User: The target is a DUF4911 domain-containing protein from Caldisphaera: MQHKKLYRIYFTEFNDENFENIVKILKDKYNSQVNVIKSNVIDEFRAIELYLDSDSYLGEIKNLITSLTSSQYVRVDFIDTTR

The starting antibody Fv, numbered sequentially along each chain, is: VH: EVQLQESGPSLVKPSQTLSLTCSVTGDSITNYVWSWIRKFPGNKLEYMGYIFDEETINYHPSLKSRISITRDTSKNQYYLQLNSVTTEDTATYYCARNNSGYWGQGTSVTVSS VL: DIVLTQSPATLSVTPGDSVSLSCRASQSVYNALHWYQQKSHESPRLLIKYASKLESGIPSRFSGSGSGTDFTLSINSVETEDFGMYFCQQPLDGIYTFGGGTKLEIK

This is the structural model for those sequences.
Amino acid sequence: MQHKKLYRIYFTEFNDENFENIVKILKDKYNSQVNVIKSNVIDEFRAIELYLDSDSYLGEIKNLITSLTSSQYVRVDFIDTTR
Amino acid sequence: EVQLQESGPSLVKPSQTLSLTCSVTGDSITNYVWSWIRKFPGNKLEYMGYIFDEETINYHPSLKSRISITRDTSKNQYYLQLNSVTTEDTATYYCARNNSGYWGQGTSVTVSS
Amino acid sequence: DIVLTQSPATLSVTPGDSVSLSCRASQSVYNALHWYQQKSHESPRLLIKYASKLESGIPSRFSGSGSGTDFTLSINSVETEDFGMYFCQQPLDGIYTFGGGTKLEIK
């Protein structure tokens, strides 16, 4: 399946093992290409890219990340790579 | 060092509004997701909902019509309001930092006439 | 939507026994399954996150395993302070559910 809608997910997570578990859940739930973007400035700011097949996932992803992390800066951006 | 403490009435009459306060010390509430959980007689736990900020709030579907969770960052507190209570709302209410080991001690609320 | 079924409802053991508590999800929760302990008159205590990650300060006799729909909390050589209620919990979808609990009691 070709996933052409890019989501960029930013959140605070202080614990590396918790972060790795969140990445694993995203990979498993969405069965999708998931890229981790490493911050070169602030270690607890996490950034993930996730490719999906529609523009309807913003709210779902924000709710999922918010429910998985105890730390709270959560932003989800959508980028339509077909345009 | 994070500590949470519930406060509010221990007795509420049916049809009234239950209002509880969670006071947080040891960290700013703006940094985390905060939740309300209740434990019924018989040891059943129910997650009631959470607040991250004023635009990011989520409620258990069965409570959505009568629950409100709000916060006051200047007091480092967040609140539960549960409208139109019945005896089925009798429970111990906990505030907690979401997905963590930081819970308040719980406050027992009885709904009775 | 997601139902967590814990079994057995009550488990009677002697201190020193090793035990396993089961949690089954009605649909996959991946590895997003947490375990809590609650003793009488106390707030719940988080033991394990993400099926197997032991939280800081929790004794190593506790362990968790499983993924998808079938999860197990194991206690190697139960101590007297371990008696109480054990709950599994899933944090997906913002609408958390708890299992019905397993009561661990002295035989």

Model: Every structure here, and every gain, loss or tie in binding, is a computational estimate rather than a measurement.

User: Characterise the binding outcome of heavy Thr56 to Asp, compared with the starting design as the reference.

Model: Impaired binding is predicted. Thr56, in CDR-H2, has no consistent contact with the target, and the Asp mutant cannot be placed reliably. The mutation adds a negative charge, but the contacts do not explain the loss.

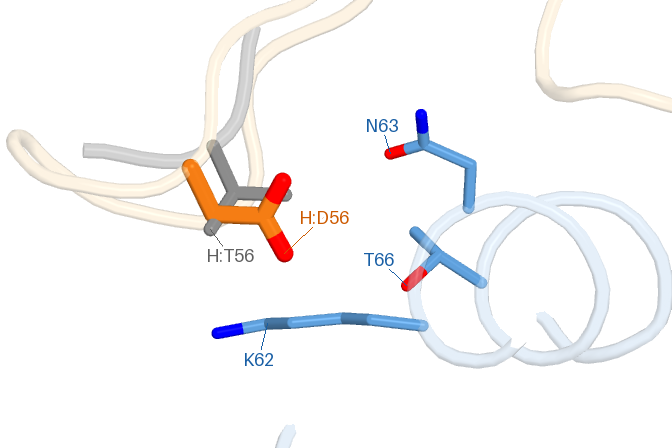
Heavy Thr56 to Asp near target Lys62, Asn63 and Thr66, with the old side chain gray, the new one orange and target residues blue. Each close-up shows one of several predicted models, with close polar atoms joined by dashes; a bond that most other predictions lack is treated as absent in the text.

User: Does heavy Asn31 to Asp, together with light Tyr30 to Thr, do anything to binding at all?

Model: Yes, it is predicted to weaken it. In the reference, heavy Asn31 in CDR-H1 makes a backbone-to-backbone hydrogen bond with target Gln72, and light Tyr30 in CDR-L1 lies against target Asp28 and Lys29. The mutant's binding position is uncertain. Thr may be too short to replace the ring, but either mutation could be responsible.

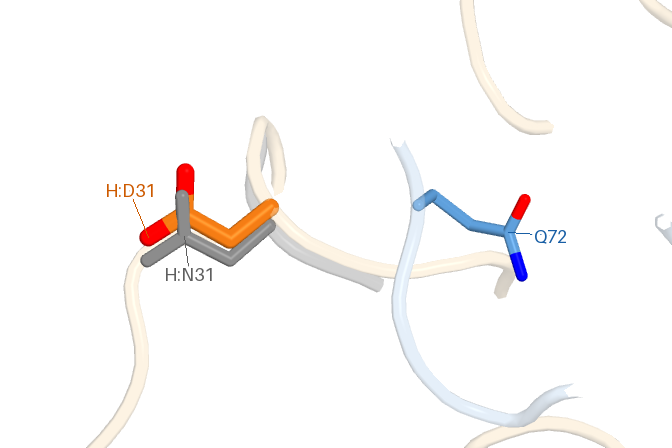
Heavy Asn31 to Asp, overlaid on the reference pose beside target Gln72.

User: How would heavy Asn98 to Gly change the binder's engagement with the target?

Model: It is expected to weaken engagement. Asn98, in CDR-H3, only grazes target Thr66, Ser67 and Ser70, and with Gly no dependable arrangement emerges. Gly may loosen a loop that positions heavy Asn99, which hydrogen bonds to the backbone of target Ser67 and Leu68.

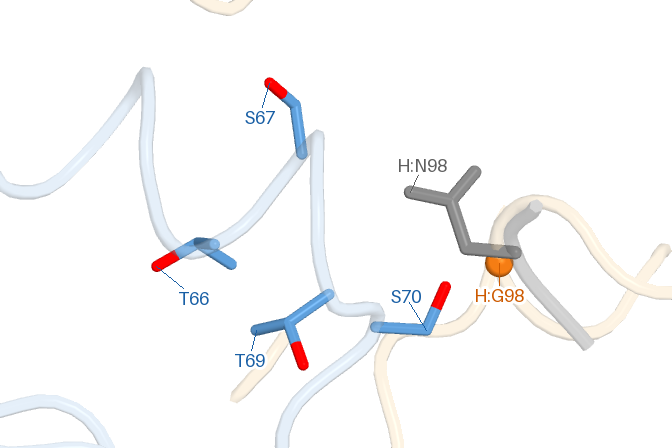
Heavy Asn98 to Gly with target Thr66, Ser67, Thr69 and Ser70.

User: Does the mutant with light Ala32 to Lys and light Leu92 to Met bind more tightly than the reference?

Model: No, far less tightly, by prediction. Ala32 in CDR-L1 rests on target Ile25, while Leu92 in CDR-L3 brushes target Ile25, Leu64 and Leu68. The mutant has no trustworthy placement. A long, charged Lys seems ill suited to this hydrophobic patch, though the pair does not separate its effect from that of Met.

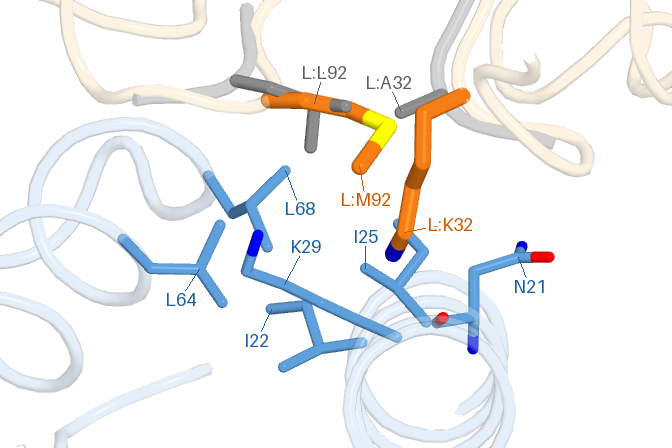
Light Ala32 to Lys and Leu92 to Met, overlaid on the reference pose near target Ile25, Leu64 and Leu68.

User: What's the effect of light Lys53 to Thr on binding?

Model: Neutral, as modelled. Lys53, in CDR-L2, lies along target Glu17 and Asn18. Thr keeps touching Glu17 and hydrogen bonds to it and to target Asn21. Those bonds may simply offset the loss of the Asn18 contact and of a positive charge near Glu17. The reference stays as it is.

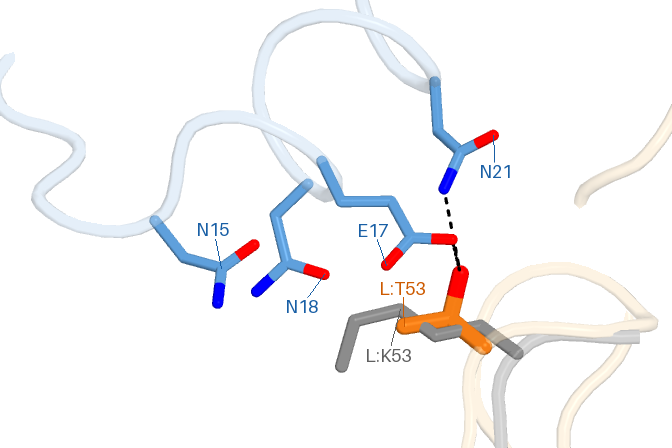
Light Lys53 to Thr with target Glu17, Asn18 and Asn21.

User: Would heavy Phe52 to Asn make a stronger or a weaker candidate for binding?

Model: Stronger, the prediction suggests. Phe52, in CDR-H2, presses against target Gln72, which Asn only skims. Reduced contact does not itself explain a gain, but a small polar side chain may suit this polar target loop better than a bulky hydrophobic ring. This mutant becomes the reference.

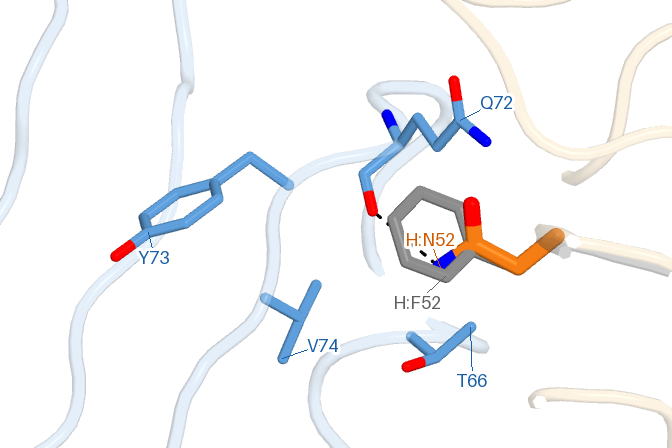
Heavy Phe52 to Asn with target Thr66, Gln72 and Tyr73.

User: Characterise the binding outcome of heavy Thr56 to Asp on this new reference.

Model: Essentially unchanged binding is predicted. Thr56 again has no lasting contact, whereas Asp now forms a salt bridge with target Lys62. Heavy Asn99 also settles against target Leu68, and light Pro91 against target Ser67. The charge pair may only repay the cost of shedding water. Unfavorable before and neutral now, the mutation is not kept.

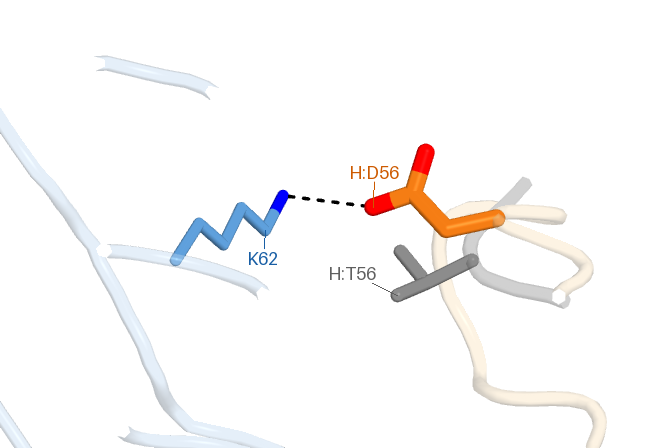
Heavy Thr56 to Asp beside target Lys62.

User: Does light Lys53 to Thr, combined with light Tyr96 to Met, do anything to binding?

Model: Yes, it strengthens the predicted binding. Thr53 keeps the contact Lys has with target Glu17 and adds a hydrogen bond to target Asn21. Tyr96, in CDR-L3, leans on target Ser67 and hydrogen bonds to its backbone, while Met hardly reaches it.

Elsewhere, heavy Asn31 gains a hydrogen bond and close contact with target Tyr73, and light Tyr50 meets target Ile22. Heavy Tyr50 leaves target Thr66, and heavy Asn99 loses its bond to the backbone of target Leu68. The binder may be seating itself differently. Thr53 alone is neutral on the starting design, but the background has changed, so neither mutation can take sole credit. Both enter the reference.

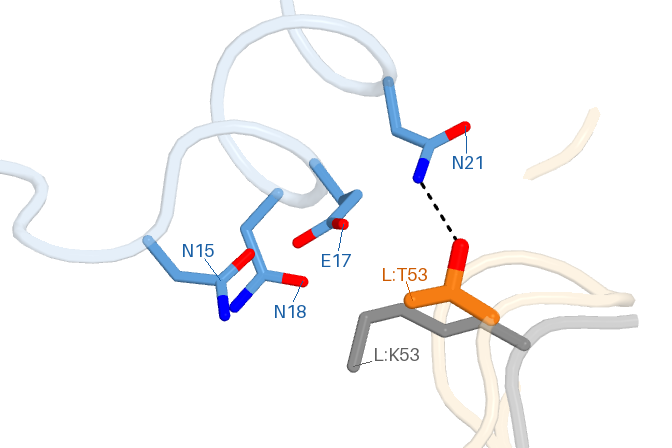
Light Lys53 to Thr with target Glu17, Asn18 and Asn21.

User: How would heavy Arg97 to Ser change engagement with the target?

Model: It weakens engagement in the prediction. Arg97, in CDR-H3, has only a glancing contact with target Ser70, and Ser has no stable one. Heavy Val33 and Tyr50 move against target Thr66, but heavy Asn31 loses its hold on target Gln72 and Tyr73. Arg97 may therefore matter mainly by supporting the neighboring loops.

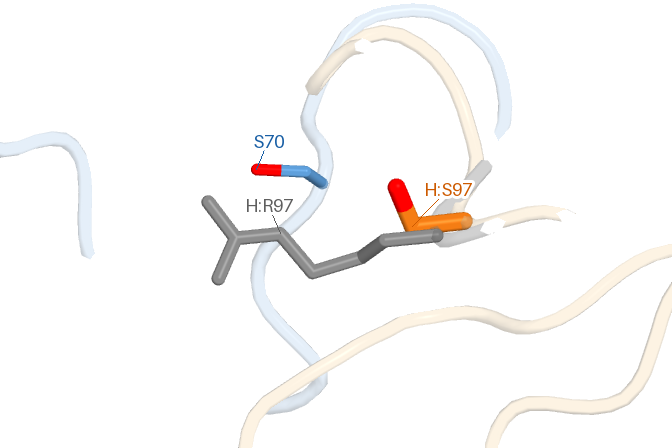
Heavy Arg97 to Ser near target Ser70.

User: Does the mutant with only light Ala32 to Lys bind more tightly than the reference?

Model: No, it is computed to bind far less tightly. Ala32 sits just within reach of target Ile25 and Leu68, and with Lys the complex again cannot be modelled with confidence. Lys alone is thus enough for a large loss, probably because this spot offers little room and a poor environment for a charge.

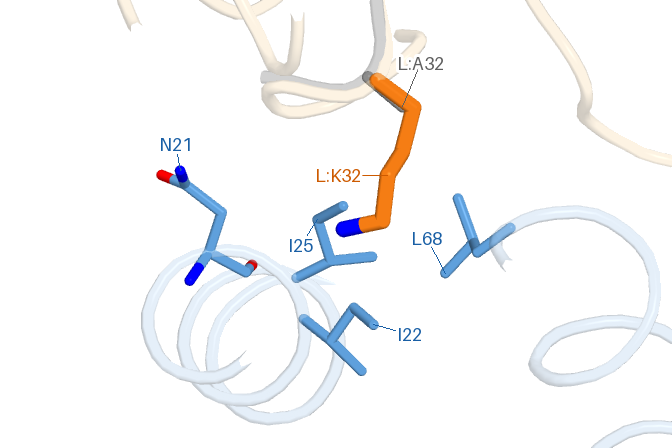
Light Ala32 to Lys, overlaid on the reference pose near target Asn21, Ile22, Ile25 and Leu68.

User: What's the effect of light Tyr50 to Ile on binding?

Model: Negative, and by a wide predicted margin. Tyr50, in CDR-L2, spreads over target Asn18, Asn21, Ile22 and Ile25 and hydrogen bonds to the backbone of target Leu68. Ile touches only Asn21 and Leu68, without that bond, and heavy Asn31 also lets go of target Gln72 and Tyr73. Hydrophobicity alone seems no substitute for a broad ring with a hydroxyl.

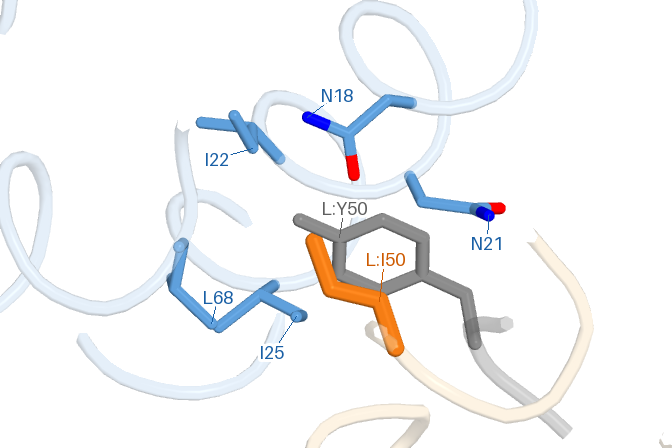
Light Tyr50 to Ile with target Asn18, Asn21, Ile22, Ile25 and Leu68.

User: Would heavy Val33 to Thr be a stronger or a weaker candidate?

Model: Weaker, it seems from the prediction. Val33, in CDR-H1, nestles against target Ser70 and shares a backbone-to-backbone hydrogen bond with it. Thr keeps the bond but not the snug fit. Heavy Tyr50 picks up target Thr66, and heavy Asn52 bonds to the backbone of target Gln72, yet heavy Asp53 loses its bond to Gln72 and heavy Asn31 parts from target Tyr73. Val and Thr are similar in shape, so replacing a methyl with a hydroxyl is the likely problem.

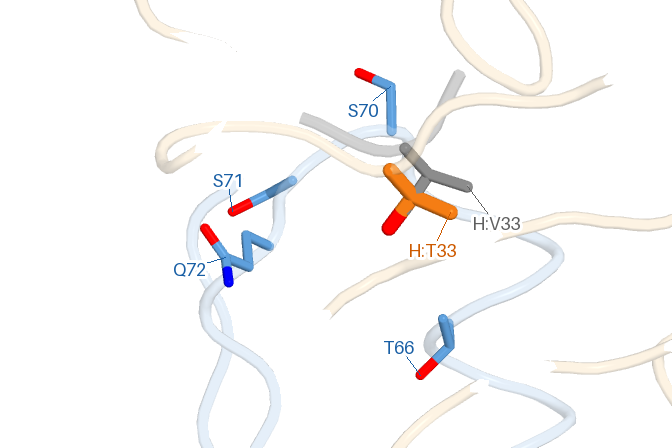
Heavy Val33 to Thr with target Thr66, Ser70, Ser71 and Gln72.

User: Characterise the binding outcome of heavy Ile29 to Leu with light Pro91 to Lys.

Model: Severely impaired binding is predicted. Ile29, in CDR-H1, just reaches target Gln72, while Leu makes no regular contact. Pro91, in CDR-L3, lightly meets target Ser67 and Leu68, and Lys retains only Ser67. New contacts of heavy Tyr50 with target Thr66, and of heavy Asn99 with target Thr69 and Ser70, accompany the separation of heavy Asn31 from target Gln72 and Tyr73. Either mutation could reshape its loop, so the blame cannot be assigned.

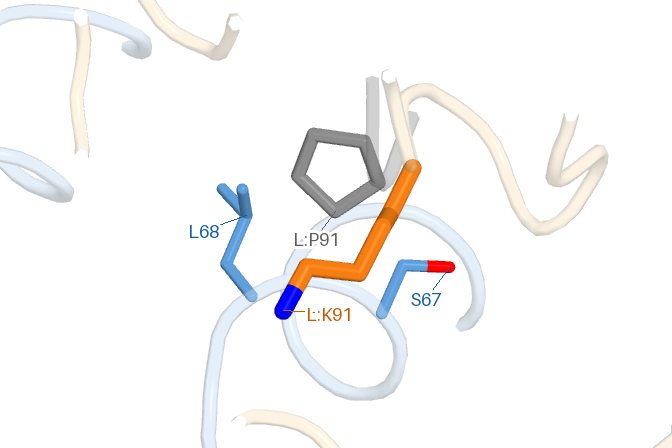
Light Pro91 to Lys with target Ser67 and Leu68.

User: Does light Asn31 to Ser do anything to binding at all?

Model: Yes, it is expected to strengthen it. Asn31, in CDR-L1, hydrogen bonds to target Asn21 and sits against target Ile25. Ser only grazes them, and light Tyr30 loses contact with Ile25 too. These losses do not account for the gain, though a smaller side chain might let the light chain fit the helix more comfortably. The mutant becomes the reference.

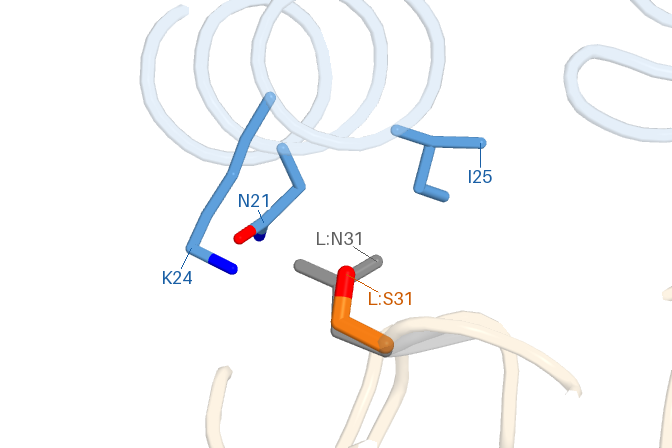
Light Asn31 to Ser with target Asn21, Lys24 and Ile25.

User: How would light Lys49 to Val plus light Tyr50 to Met change engagement?

Model: The pair greatly weakens modelled engagement. Framework Lys49 skims target Asn18 and Leu68, and Val skims target Asn18 and Asn21. Met50 retains target Asn21, Ile25 and Leu68, but lacks Tyr's contacts with Asn18 and Ile22 and its bond to the Leu68 backbone. Heavy Val33 and Asn98 each lose a hydrogen bond to target Ser70, and light Pro91 slips off Leu68. The result echoes Ile at position 50, although Val49 may contribute.

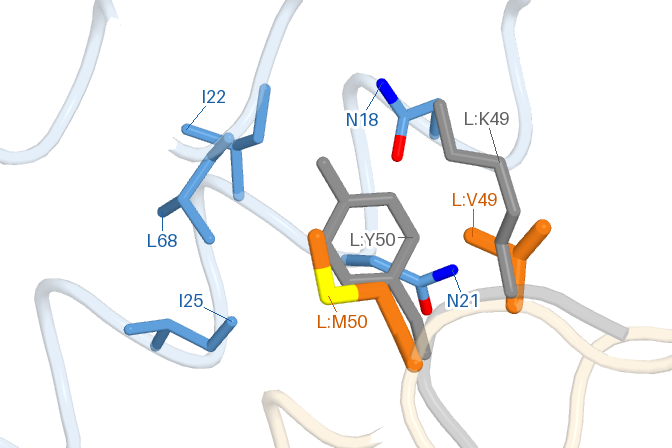
Light Tyr50 to Met and Lys49 to Val with target Asn18, Asn21, Ile22, Ile25 and Leu68.

User: Does heavy Val33 to Thr bind more tightly than the current reference?

Model: No, far less tightly in this prediction. Val33 now hugs target Ser70 with additional hydrogen bonding, and Thr preserves only the backbone-to-backbone bond. Heavy Tyr50 gains target Thr66 and Ser67, and heavy Asn52 gains Thr66. However, heavy Asp53 draws away from target Gln72, heavy Asn98 loses its bond to Ser70, and heavy Glu54 loses its salt bridge with target Lys62. Val again appears to seat the surrounding loops better.

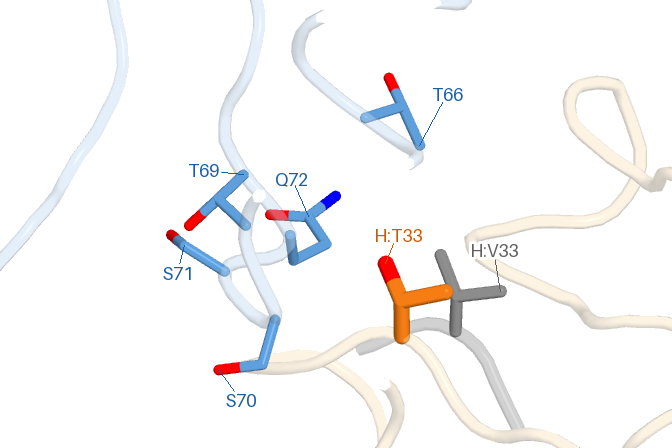
Heavy Val33 to Thr with target Thr66, Thr69, Ser70, Ser71 and Gln72.

User: Which design is best overall, and what does this target want from a binder?

Model: The best carries heavy Phe52 to Asn with light Asn31 to Ser, Lys53 to Thr and Tyr96 to Met. It is predicted to bind far better than the start, with a confidently modelled interface.

Its sequence is: VH: EVQLQESGPSLVKPSQTLSLTCSVTGDSITNYVWSWIRKFPGNKLEYMGYINDEETINYHPSLKSRISITRDTSKNQYYLQLNSVTTEDTATYYCARNNSGYWGQGTSVTVSS VL: DIVLTQSPATLSVTPGDSVSLSCRASQSVYSALHWYQQKSHESPRLLIKYASTLESGIPSRFSGSGSGTDFTLSINSVETEDFGMYFCQQPLDGIMTFGGGTKLEIK

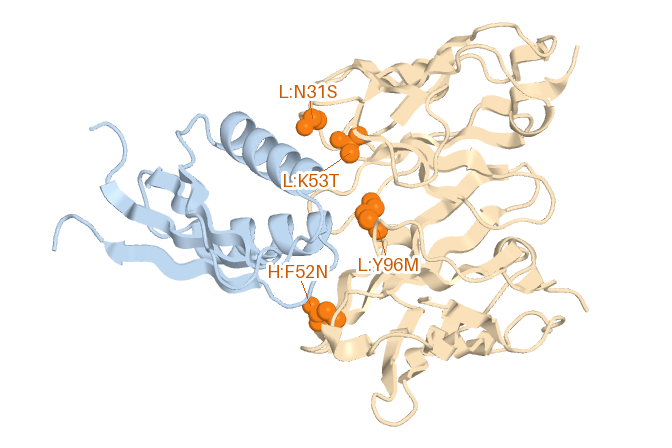
The final complex, with the target pale blue, the binder pale orange and side chains that differ from the start as orange spheres.

On the target's helices, the predictions favor Tyr at light 50, covering Asn18, Asn21, Ile22 and Ile25 and bonding to the Leu68 backbone. Beside it, they favor small residues, light Ser31 and Ala32. Light Thr53 supplies a hydroxyl for target Glu17 and Asn21, and is favored together with light Met96. Light Tyr30 covers target Asp28 and Lys29, while light Pro91 and heavy Asn99 hydrogen bond to target Ser67.

Along the target loop from Ser70 to Tyr73, they favor hydrogen bonding, largely through the binder's backbone, from heavy Asn31, Val33, Asp53 and Asn98. Heavy 33 does better with nonpolar Val than Thr, and heavy 52 with small, polar Asn than Phe. Heavy Glu54 provides the acid for target Lys62, and Asp at heavy 56 brings no predicted benefit.

The predictions disfavor Lys at light 32, aliphatic replacements for light Tyr50, and trimming heavy Arg97 or Asn98, which may support the loops despite their slight direct contact. They also caution against judging by new contacts alone, since several mutants predicted to be weaker gain contact with target Thr66 while losing their hold on the Ser70 to Tyr73 loop.